Changes to a Nanobody Against a PepSY-like Domain Protein

The target is the beta-lactamase-inhibitor-like PepSY-like domain-containing protein from Arsenicibacter rosenii, possibly one domain of it.

Target: MPQFLEQFIEEDEVNNSEVERLNQANTAMLPASIEHLPKETIKFISQKNILADDIYTADEELTIVFYNHGKKHIVDFYPNGEIAFVIKDGNNFKTWDLNEETFYDTLINNVE
Starting nanobody, numbered sequentially along the chain: EVQLVESGGGLVQPGGSLRLSCAASGFTVRTHFMSWVRQAPGKGLEWVSYIYGARGETNYADSVKGRFTISRDNSKNTLYLQMNSLRAEDTASYYCARFTNSPDGSNVWGQGTLVTVSS

Predicted structure:
Amino acid sequence: MPQFLEQFIEEDEVNNSEVERLNQANTAMLPASIEHLPKETIKFISQKNILADDIYTADEELTIVFYNHGKKHIVDFYPNGEIAFVIKDGNNFKTWDLNEETFYDTLINNVE
Amino acid sequence: EVQLVESGGGLVQPGGSLRLSCAASGFTVRTHFMSWVRQAPGKGLEWVSYIYGARGETNYADSVKGRFTISRDNSKNTLYLQMNSLRAEDTASYYCARFTNSPDGSNVWGQGTLVTVSS
């Protein structure tokens, strides 16, 4: 396989591997309106060369945690269709209550 | 309609304890970033504590670390602040709040509950 093509295959394999981490961890029963957004989160951070630090389900919600520029980012997906996004920077924080319509723009505008 | 209602304030001697409650209606405490904020007489607002996320991650202002504990009871949709080893400088109106940076959202505040720490 040409080394040039290995670059593209390796990136695809990392993205698929993180998606499989998501699928293995995700036991949440998310509504159809948002059930695709956890995967979109993984794809988004993969494009920035960020791997999820943790992907887990607790009490029915799915959580994705990642770090970027030393800041902790947390995305929580709830069975009632709510989405919470938090960025922690030391003692400072920003929080967003997201839905399907605001999800992409908020991540694009606030994840550096 | 979205509401936060604090209770549990009162007069207490230095070294004493109080537990504040914040009953929420119209939204779910578990799925939101929730805070306690206080305002001493004649002073500005001071952030005290927050709780967020599925695991209930918490943080505290340095002035209250080790003395105050934020918690929530999701079955009662209620936020709590356990205040121990109270000092005169803890005298304030205490507010629970739901904060958001979402441009189409608004912050929600309770009416406050007064805590007076005095001999």

Everything below, structures and outcomes alike, is computed from a model's view of the interface; nothing has been measured.

1. Problem. G53 sits in CDR2 of the binder and has no side chain beyond a hydrogen. What does G53K, which adds a long, positively charged one, do to the parent sequence? Solution. The mutant is expected to hurt binding, so G53 stays. The glycine only grazes target D76 and Y78. K53 does much more: it forms salt bridges with E61 and D76, hydrogen-bonds to Y56 and T63, and packs against E61, T63 and D76. Meanwhile binder R30 loses its salt bridges with D59 and E61 and its packing on D59. Two positive side chains may be competing for the same acidic patch.

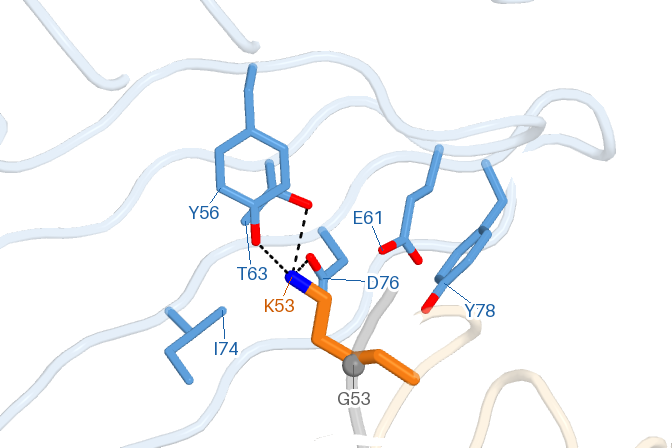
G53K, with the old side chain in gray, the new one in orange and target residues including Y56, E61, T63 and D76 in blue. Dashes in these pictures mark polar contacts in a single prediction; the description keeps to bonds found in a majority of the models.

2. Problem. Y52, also in CDR2, is a large aromatic residue. What follows from Y52S, which leaves a small polar one? Solution. This change is predicted to be neutral, and the parent sequence keeps Y52. The tyrosine packs on target I74 and V86, whereas S52 makes only slight contact with K88. Elsewhere, binder R55 gains a hydrogen bond to Y56. That may offset part of the loss, but the contacts do not fully explain why giving up the packing costs so little.

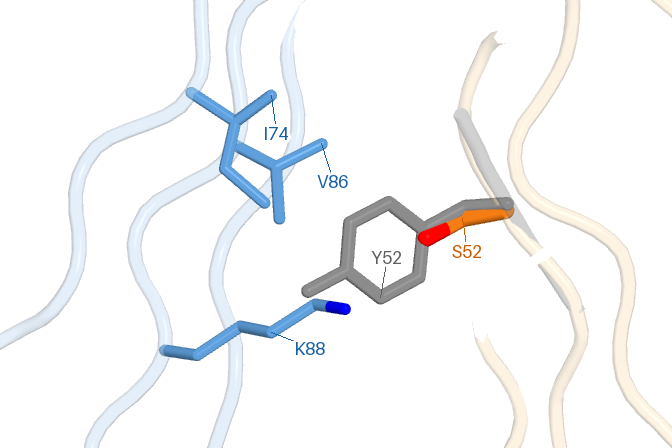
Y52S beside target residues I74, V86 and K88.

3. Problem. F99 lies in CDR3. How does the parent sequence respond to F99S, which swaps a bulky aromatic ring for a small hydroxyl group? Solution. Predicted affinity decreases, and F99 is retained. The contacts say little about why: F99 has only a marginal touch on target T95, while S99 gains a hydrogen bond from its own backbone to T95. Losing a large hydrophobic side chain is a possible cause, though the model shows no direct contact that proves it.

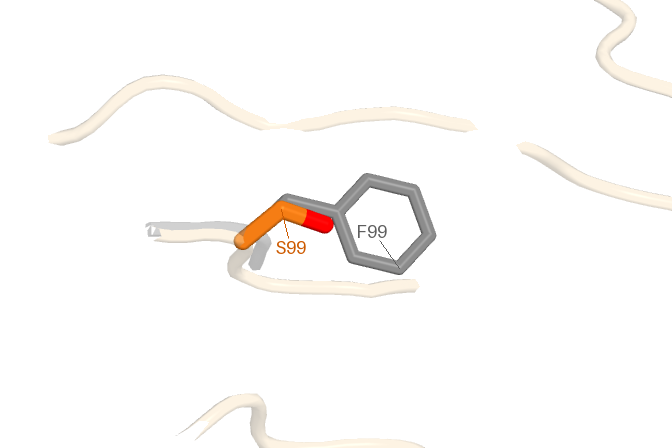
F99S, where no target residue lies close enough to be drawn.

4. Problem. T100 is a CDR3 residue, and T100V replaces it with a side chain of similar size but no polar group. What is the effect? Solution. The mutant is predicted to be strongly deleterious, so T100 remains. In the parent sequence, T100 hydrogen-bonds to target D97. The model cannot place V100 reliably, so no new contacts can be read. Because the two side chains are close in size, the lost polarity is the likelier problem.

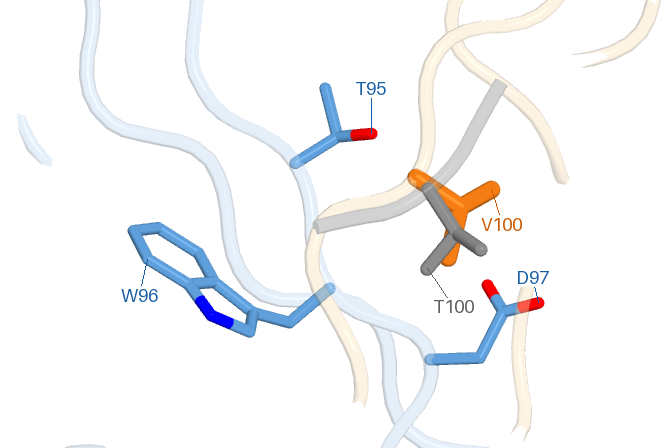
T100V near target residues T95, W96 and D97.

5. Problem. F33 belongs to CDR1. F33L keeps the position hydrophobic but trades the ring for a smaller, branched chain. Does that matter? Solution. The change is expected to help, and L33 is carried forward into the parent sequence. F33 packs on target F93 and T95; L33 still packs on F93 and now also on V86. Binder Y52 gains a hydrogen bond to D76 and packing on A84, while T100 loses its hydrogen bond to D97. A smaller nonpolar side chain appears to suit this hydrophobic spot.

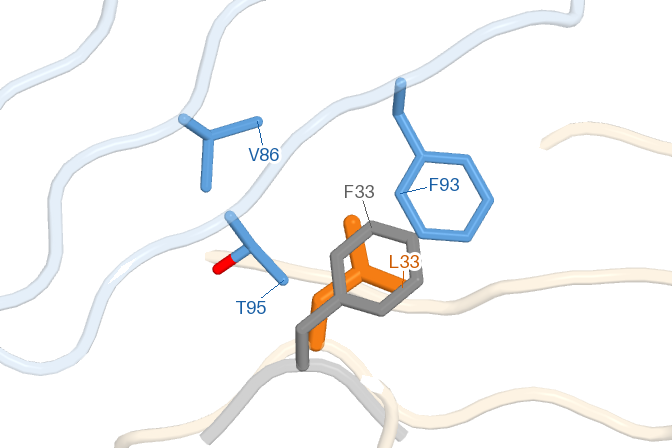
F33L against target residues V86, F93 and T95.

6. Problem. N101 is in CDR3. What happens with N101S, which keeps a polar side chain but shortens it? Solution. The mutant is predicted to be deleterious, and N101 stays. The asparagine packs on target K94 and W96, its side chain hydrogen-bonds to the backbone of T95, and its backbone bonds to T95 and W96. S101 keeps the backbone pairing with T95 and the packing on W96 but loses the rest. R30 gains a hydrogen bond to the backbone of D59, evidently too little to compensate. Serine may simply be too short here.

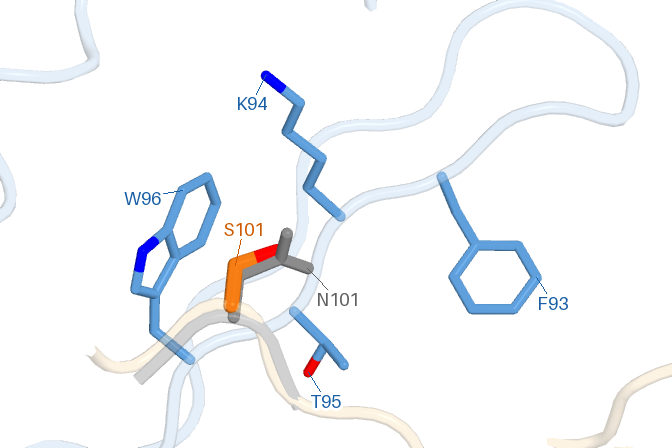
N101S beside target residues F93, K94, T95 and W96.

7. Problem. Three changes arrive together: R30Y in CDR1, and N101L and S102M in CDR3. All three replace polar or charged side chains with larger or more hydrophobic ones. What does the combination do? Solution. It is expected to hurt badly, and none of the three is kept. In the parent sequence, R30 forms salt bridges with target D59 and E61, N101 holds T95 and W96, and S102 hydrogen-bonds to the backbone of D97. None of the replacements can be placed with confidence. Lost charge and polarity may contribute, but the blame cannot be divided.

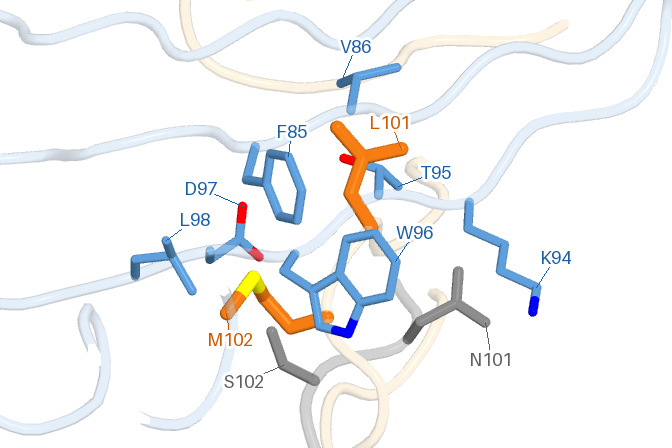
N101L + S102M, laid onto the earlier design's pose, near target residues including T95, W96 and D97.

8. Problem. S102 is now changed alone. S102G removes its side chain; how does the parent sequence fare? Solution. Predicted affinity decreases sharply, so S102 is kept. The serine side chain hydrogen-bonds to the backbone of target D97, whereas G102 has only a faint contact with W96. Binder T31 also loses packing on E82, though R30 gains a hydrogen bond to the backbone of D59. The simplest inference is that glycine has no side chain with which to replace serine's bond.

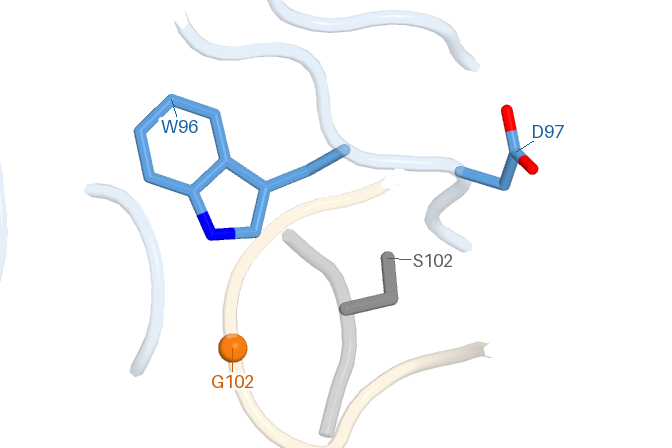
S102G beside target residues W96 and D97.

9. Problem. Another triple mutant combines R30N in CDR1, R55L in CDR2 and T100L in CDR3. Two positive charges disappear, and a polar residue becomes hydrophobic. What is the result? Solution. The combination is predicted to be strongly deleterious, and the parent sequence is unchanged. R30 forms salt bridges with target D59 and E61, and R55 does so with D54 while packing on Y56. T100 has only light contact with T95, W96 and D97. The three new residues have no trustworthy placement. Losing positive charge opposite acidic residues is a plausible cause, but the changes are not separated.

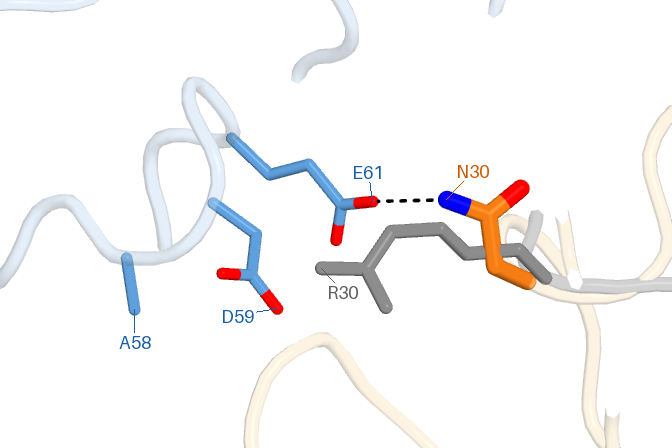
R30N near target residues A58, D59 and E61.

10. Problem. N101K puts a long, positively charged side chain at CDR3 position 101. What does it do? Solution. It is expected to reduce affinity greatly, so N101 is retained. The asparagine packs on target K94 and W96 and hydrogen-bonds with T95 and W96. The model gives no dependable position for K101, so the fate of those contacts is unclear. Since the target's own K94 is a neighbor, repulsion between like charges is one possible reason.

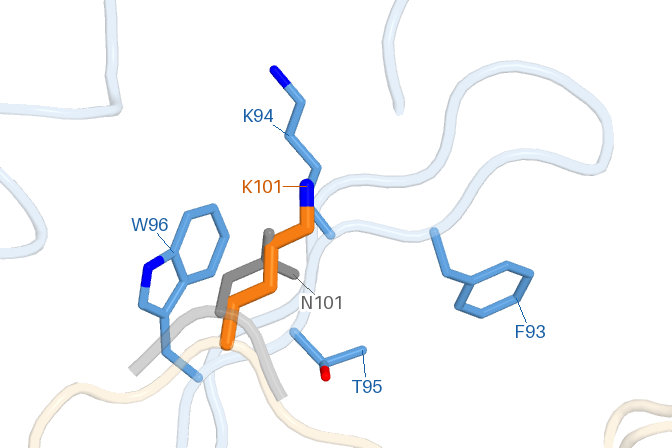
N101K beside target residues F93, K94, T95 and W96.

11. Problem. T31 sits in CDR1. T31L makes this side chain larger and wholly nonpolar. How does the mutant compare with the parent sequence? Solution. The change is expected to hurt, and T31 stays. The threonine packs on target Y78 and E82 and hydrogen-bonds to E82; L31 keeps only the packing on Y78. The backbone of binder A54 gains a hydrogen bond to E61. Leucine's side chain cannot form a hydrogen bond with E82, which probably accounts for some of the loss.

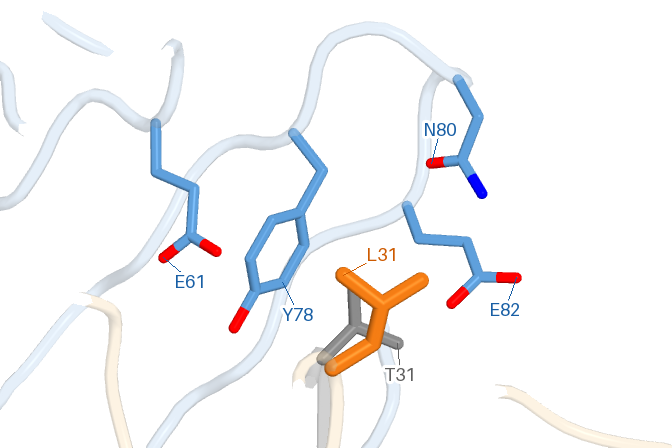
T31L near target residues E61, Y78, N80 and E82.

12. Problem. At the same CDR1 position, T31H brings in a side chain that is both aromatic and polar. What does the model expect? Solution. Predicted affinity increases, and H31 joins L33 in the parent sequence. H31 packs on target Y78 and keeps the hydrogen bond to E82, though not the packing on E82. Binder W47 loses its packing on N91, and Y50 its packing on K88. The gain therefore does not come from a higher number of contacts; histidine may suit a site that pairs an aromatic residue with an acidic one.

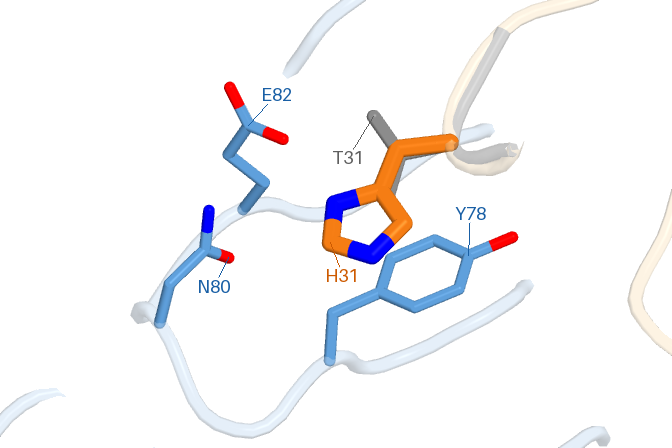
T31H beside target residues Y78, N80 and E82.

13. Problem. F99D replaces the CDR3 phenylalanine with a negatively charged residue. How does the mutant fare? Solution. It is predicted to be strongly deleterious, so F99 remains. In the current parent sequence, F99 packs on target F93. D99 loses that packing, although its backbone hydrogen-bonds to T95 and binder H32 gains a hydrogen bond to E82. A charged side chain is a poor substitute for an aromatic one against phenylalanine, which likely outweighs the new bonds.

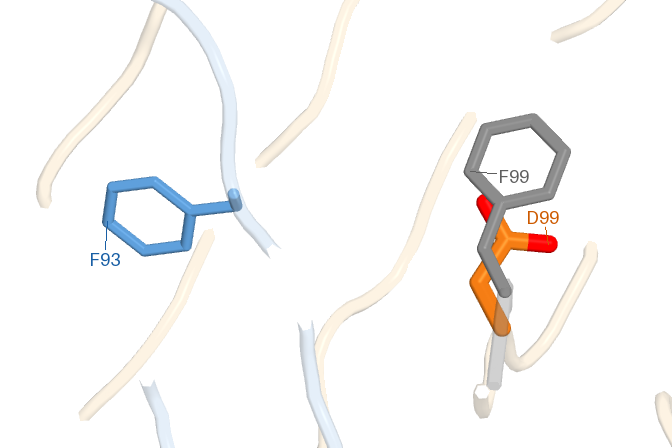
F99D near target residue F93.

14. Problem. T100N keeps CDR3 position 100 polar but makes the side chain larger. What changes? Solution. The mutant is predicted to be beneficial, and N100 is carried forward with L33 and H31. T100 hydrogen-bonds to target D97; N100 hydrogen-bonds to the backbone of D97 and also packs on that residue. Binder R98 gains a salt bridge with D97, W47 packs on F93 and Y50 packs on K88, while S102 loses its bond to the backbone of D97. The larger polar side chain may engage D97 more fully.

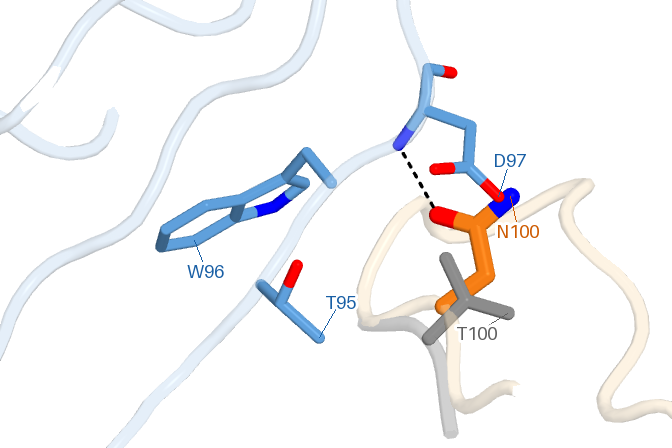
T100N beside target residues T95, W96 and D97.

15. Problem. G53V and N59Q in CDR2 are combined with N101S in CDR3. What do they do together? Solution. The trio is expected to reduce affinity, and the parent sequence keeps all three original residues. V53 only brushes target D76 and Y78, Q59 preserves N59's hydrogen bond to N91, and S101 retains the listed contacts with K94, T95 and W96. R30 gains a salt bridge with D59, but W47 loses packing on F93, A54 on E61, and N100 its bond to the backbone of D97. N101S also does poorly alone in an earlier parent sequence, yet its share here is not isolated.

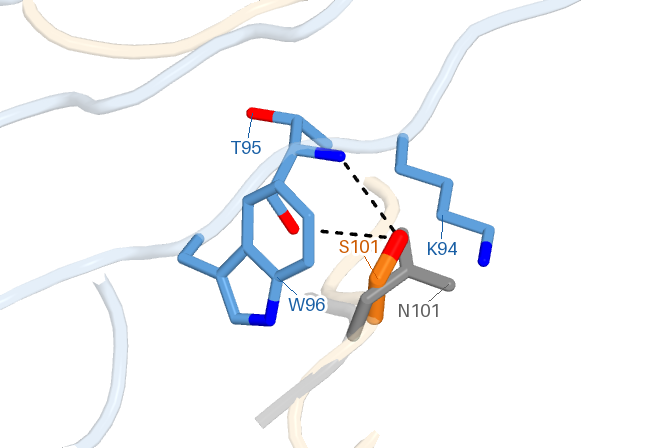
N101S beside target residues K94, T95 and W96.

16. Problem. Y52L and G53V in CDR2 are joined by S106F in CDR3. All three add or keep hydrophobic character. What is the outcome? Solution. The combination is expected to enhance affinity, and all three changes enter the parent sequence. L52 packs on target I74 but gives up Y52's contacts with V86 and D76. V53 now packs on I74, D76, A84 and V86, while position 106 has no steady target contact before or after. R30 regains a salt bridge with D59, H31 bonds to E61, and Y50 bonds to the backbone of G90; W47 and A54 lose some packing. Nonpolar side chains plausibly suit I74, A84 and V86, but the credit remains shared.

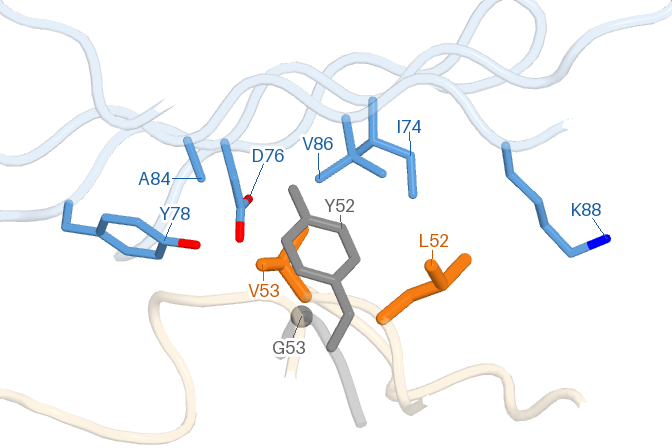
Y52L + G53V near target residues including I74, D76, A84 and V86.

17. Problem. The next mutant carries H32S in CDR1, N59D in CDR2 and N101T in CDR3. How does it compare? Solution. Predicted affinity decreases sharply, and none of the changes is adopted. H32 hydrogen-bonds to target D97, but S32 has no steady contact. N59 bonds to N91 and the backbone of G90, while D59 of the binder barely reaches K88 and N91. T101 keeps N101's listed contacts. Y50 and R55 also lose contacts, and S102 gains packing on W96. The lost hydrogen bonds may matter, but no single change can be blamed.

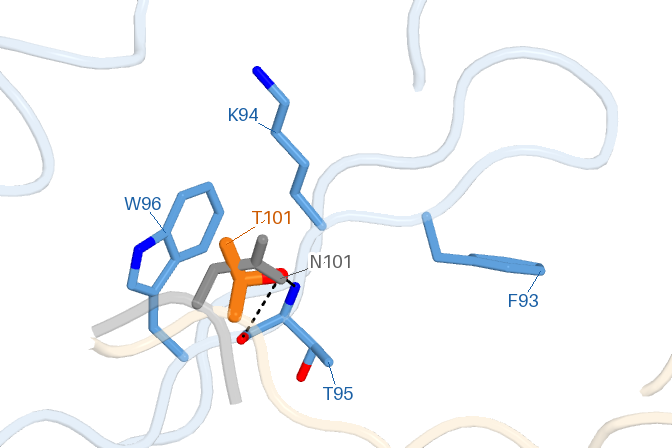
N101T beside target residues F93, K94, T95 and W96.

18. Problem. N100T returns CDR3 position 100 to threonine while leaving the rest of the parent sequence intact. What happens now? Solution. The change is predicted to be neutral, and N100 stays. N100 packs on target D97 and hydrogen-bonds to both its side chain and backbone; T100 has only light contact with T95, W96 and D97. H31 loses its bond to E61 and R98 its salt bridge with D97, while R30 packs on E61. The contacts do not explain the even result. Both residues are polar, and asparagine's advantage seems to depend on the surrounding sequence.

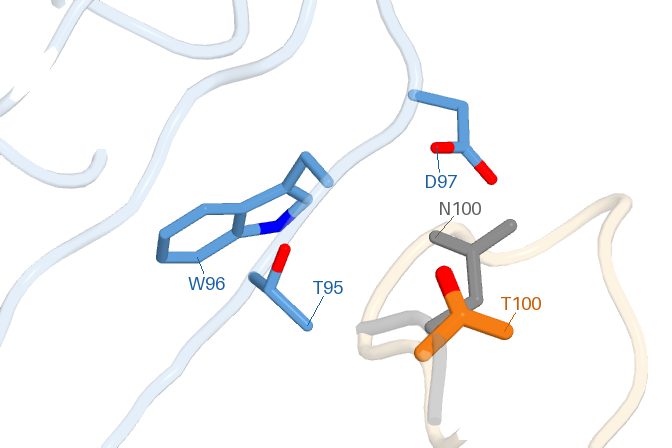
N100T near target residues T95, W96 and D97.

19. Problem. L33Y in CDR1, R55T in CDR2 and N100G in CDR3 are made together. What does the model predict? Solution. The mutant is expected to hurt badly, and the parent sequence stands. L33 packs on target F93 and T95; R55 forms a salt bridge with D54 and contacts Y56; N100 bonds to and packs on D97. None of the replacements has a reliable placement. The trio removes a positive charge and a polar side chain, which may weaken the interface, but the individual effects cannot be told apart.

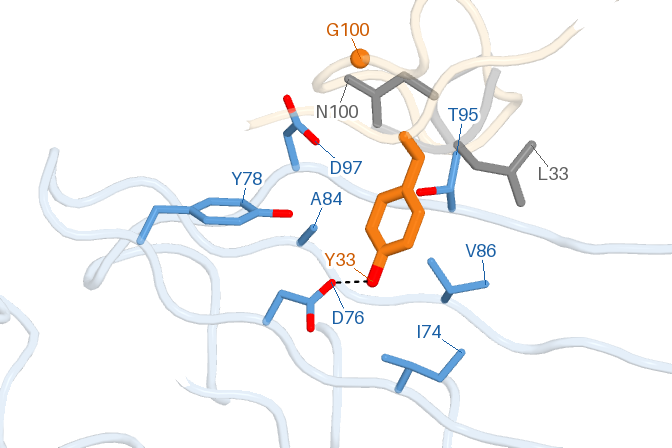
L33Y + N100G near target residues including V86, T95 and D97.

The overall best is the mutant from trial 16, carrying T31H + F33L + Y52L + G53V + T100N + S106F. It is predicted to be far better than the starting nanobody.

Final nanobody: EVQLVESGGGLVQPGGSLRLSCAASGFTVRHHLMSWVRQAPGKGLEWVSYILVARGETNYADSVKGRFTISRDNSKNTLYLQMNSLRAEDTASYYCARFNNSPDGFNVWGQGTLVTVSS

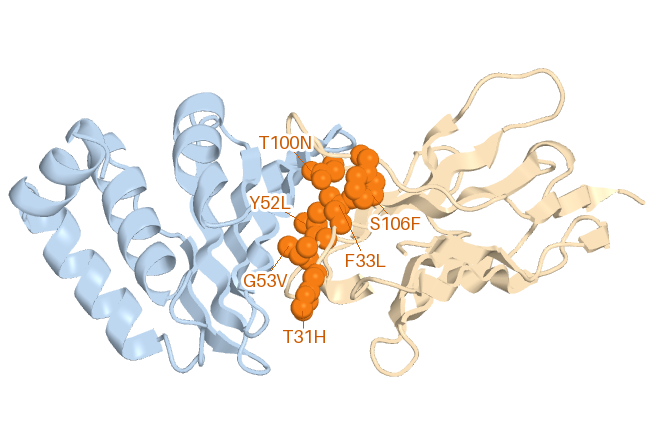
The whole final complex, with the target in pale blue, the binder in pale orange and the side chains that differ from the start as orange spheres.

What this target wants from a binder

The predictions favor a binder that matches three kinds of surface. Against the target's acidic residues, positive charge appears useful: R30 faces D59 and E61, R55 faces D54, and R98 faces D97. Replacing R30 or R55 fares badly, but only in combinations. More charge is not automatically better, as G53K shows.

Against the hydrophobic surface around I74, A84, V86 and F93, the model favors leucine at 33 and an aromatic residue at 99. Leucine at 52 and valine at 53 belong to a favorable combination, but their separate effects are unknown, and valine at 53 also appears in an unfavorable one. At 31, histidine is preferred to threonine, and leucine is worse than either.

Along T95, W96 and D97, CDR3 needs polar side chains of the right size. Keep asparagine at 101 and serine at 102. Position 100 accepts asparagine or threonine, with the preference depending on context.

The clearest things to avoid are valine at 100, lysine at 101, glycine at 102 and aspartate at 99, each strongly unfavorable as a single change. The broader lesson is to judge a new contact by what the rest of the interface loses in exchange.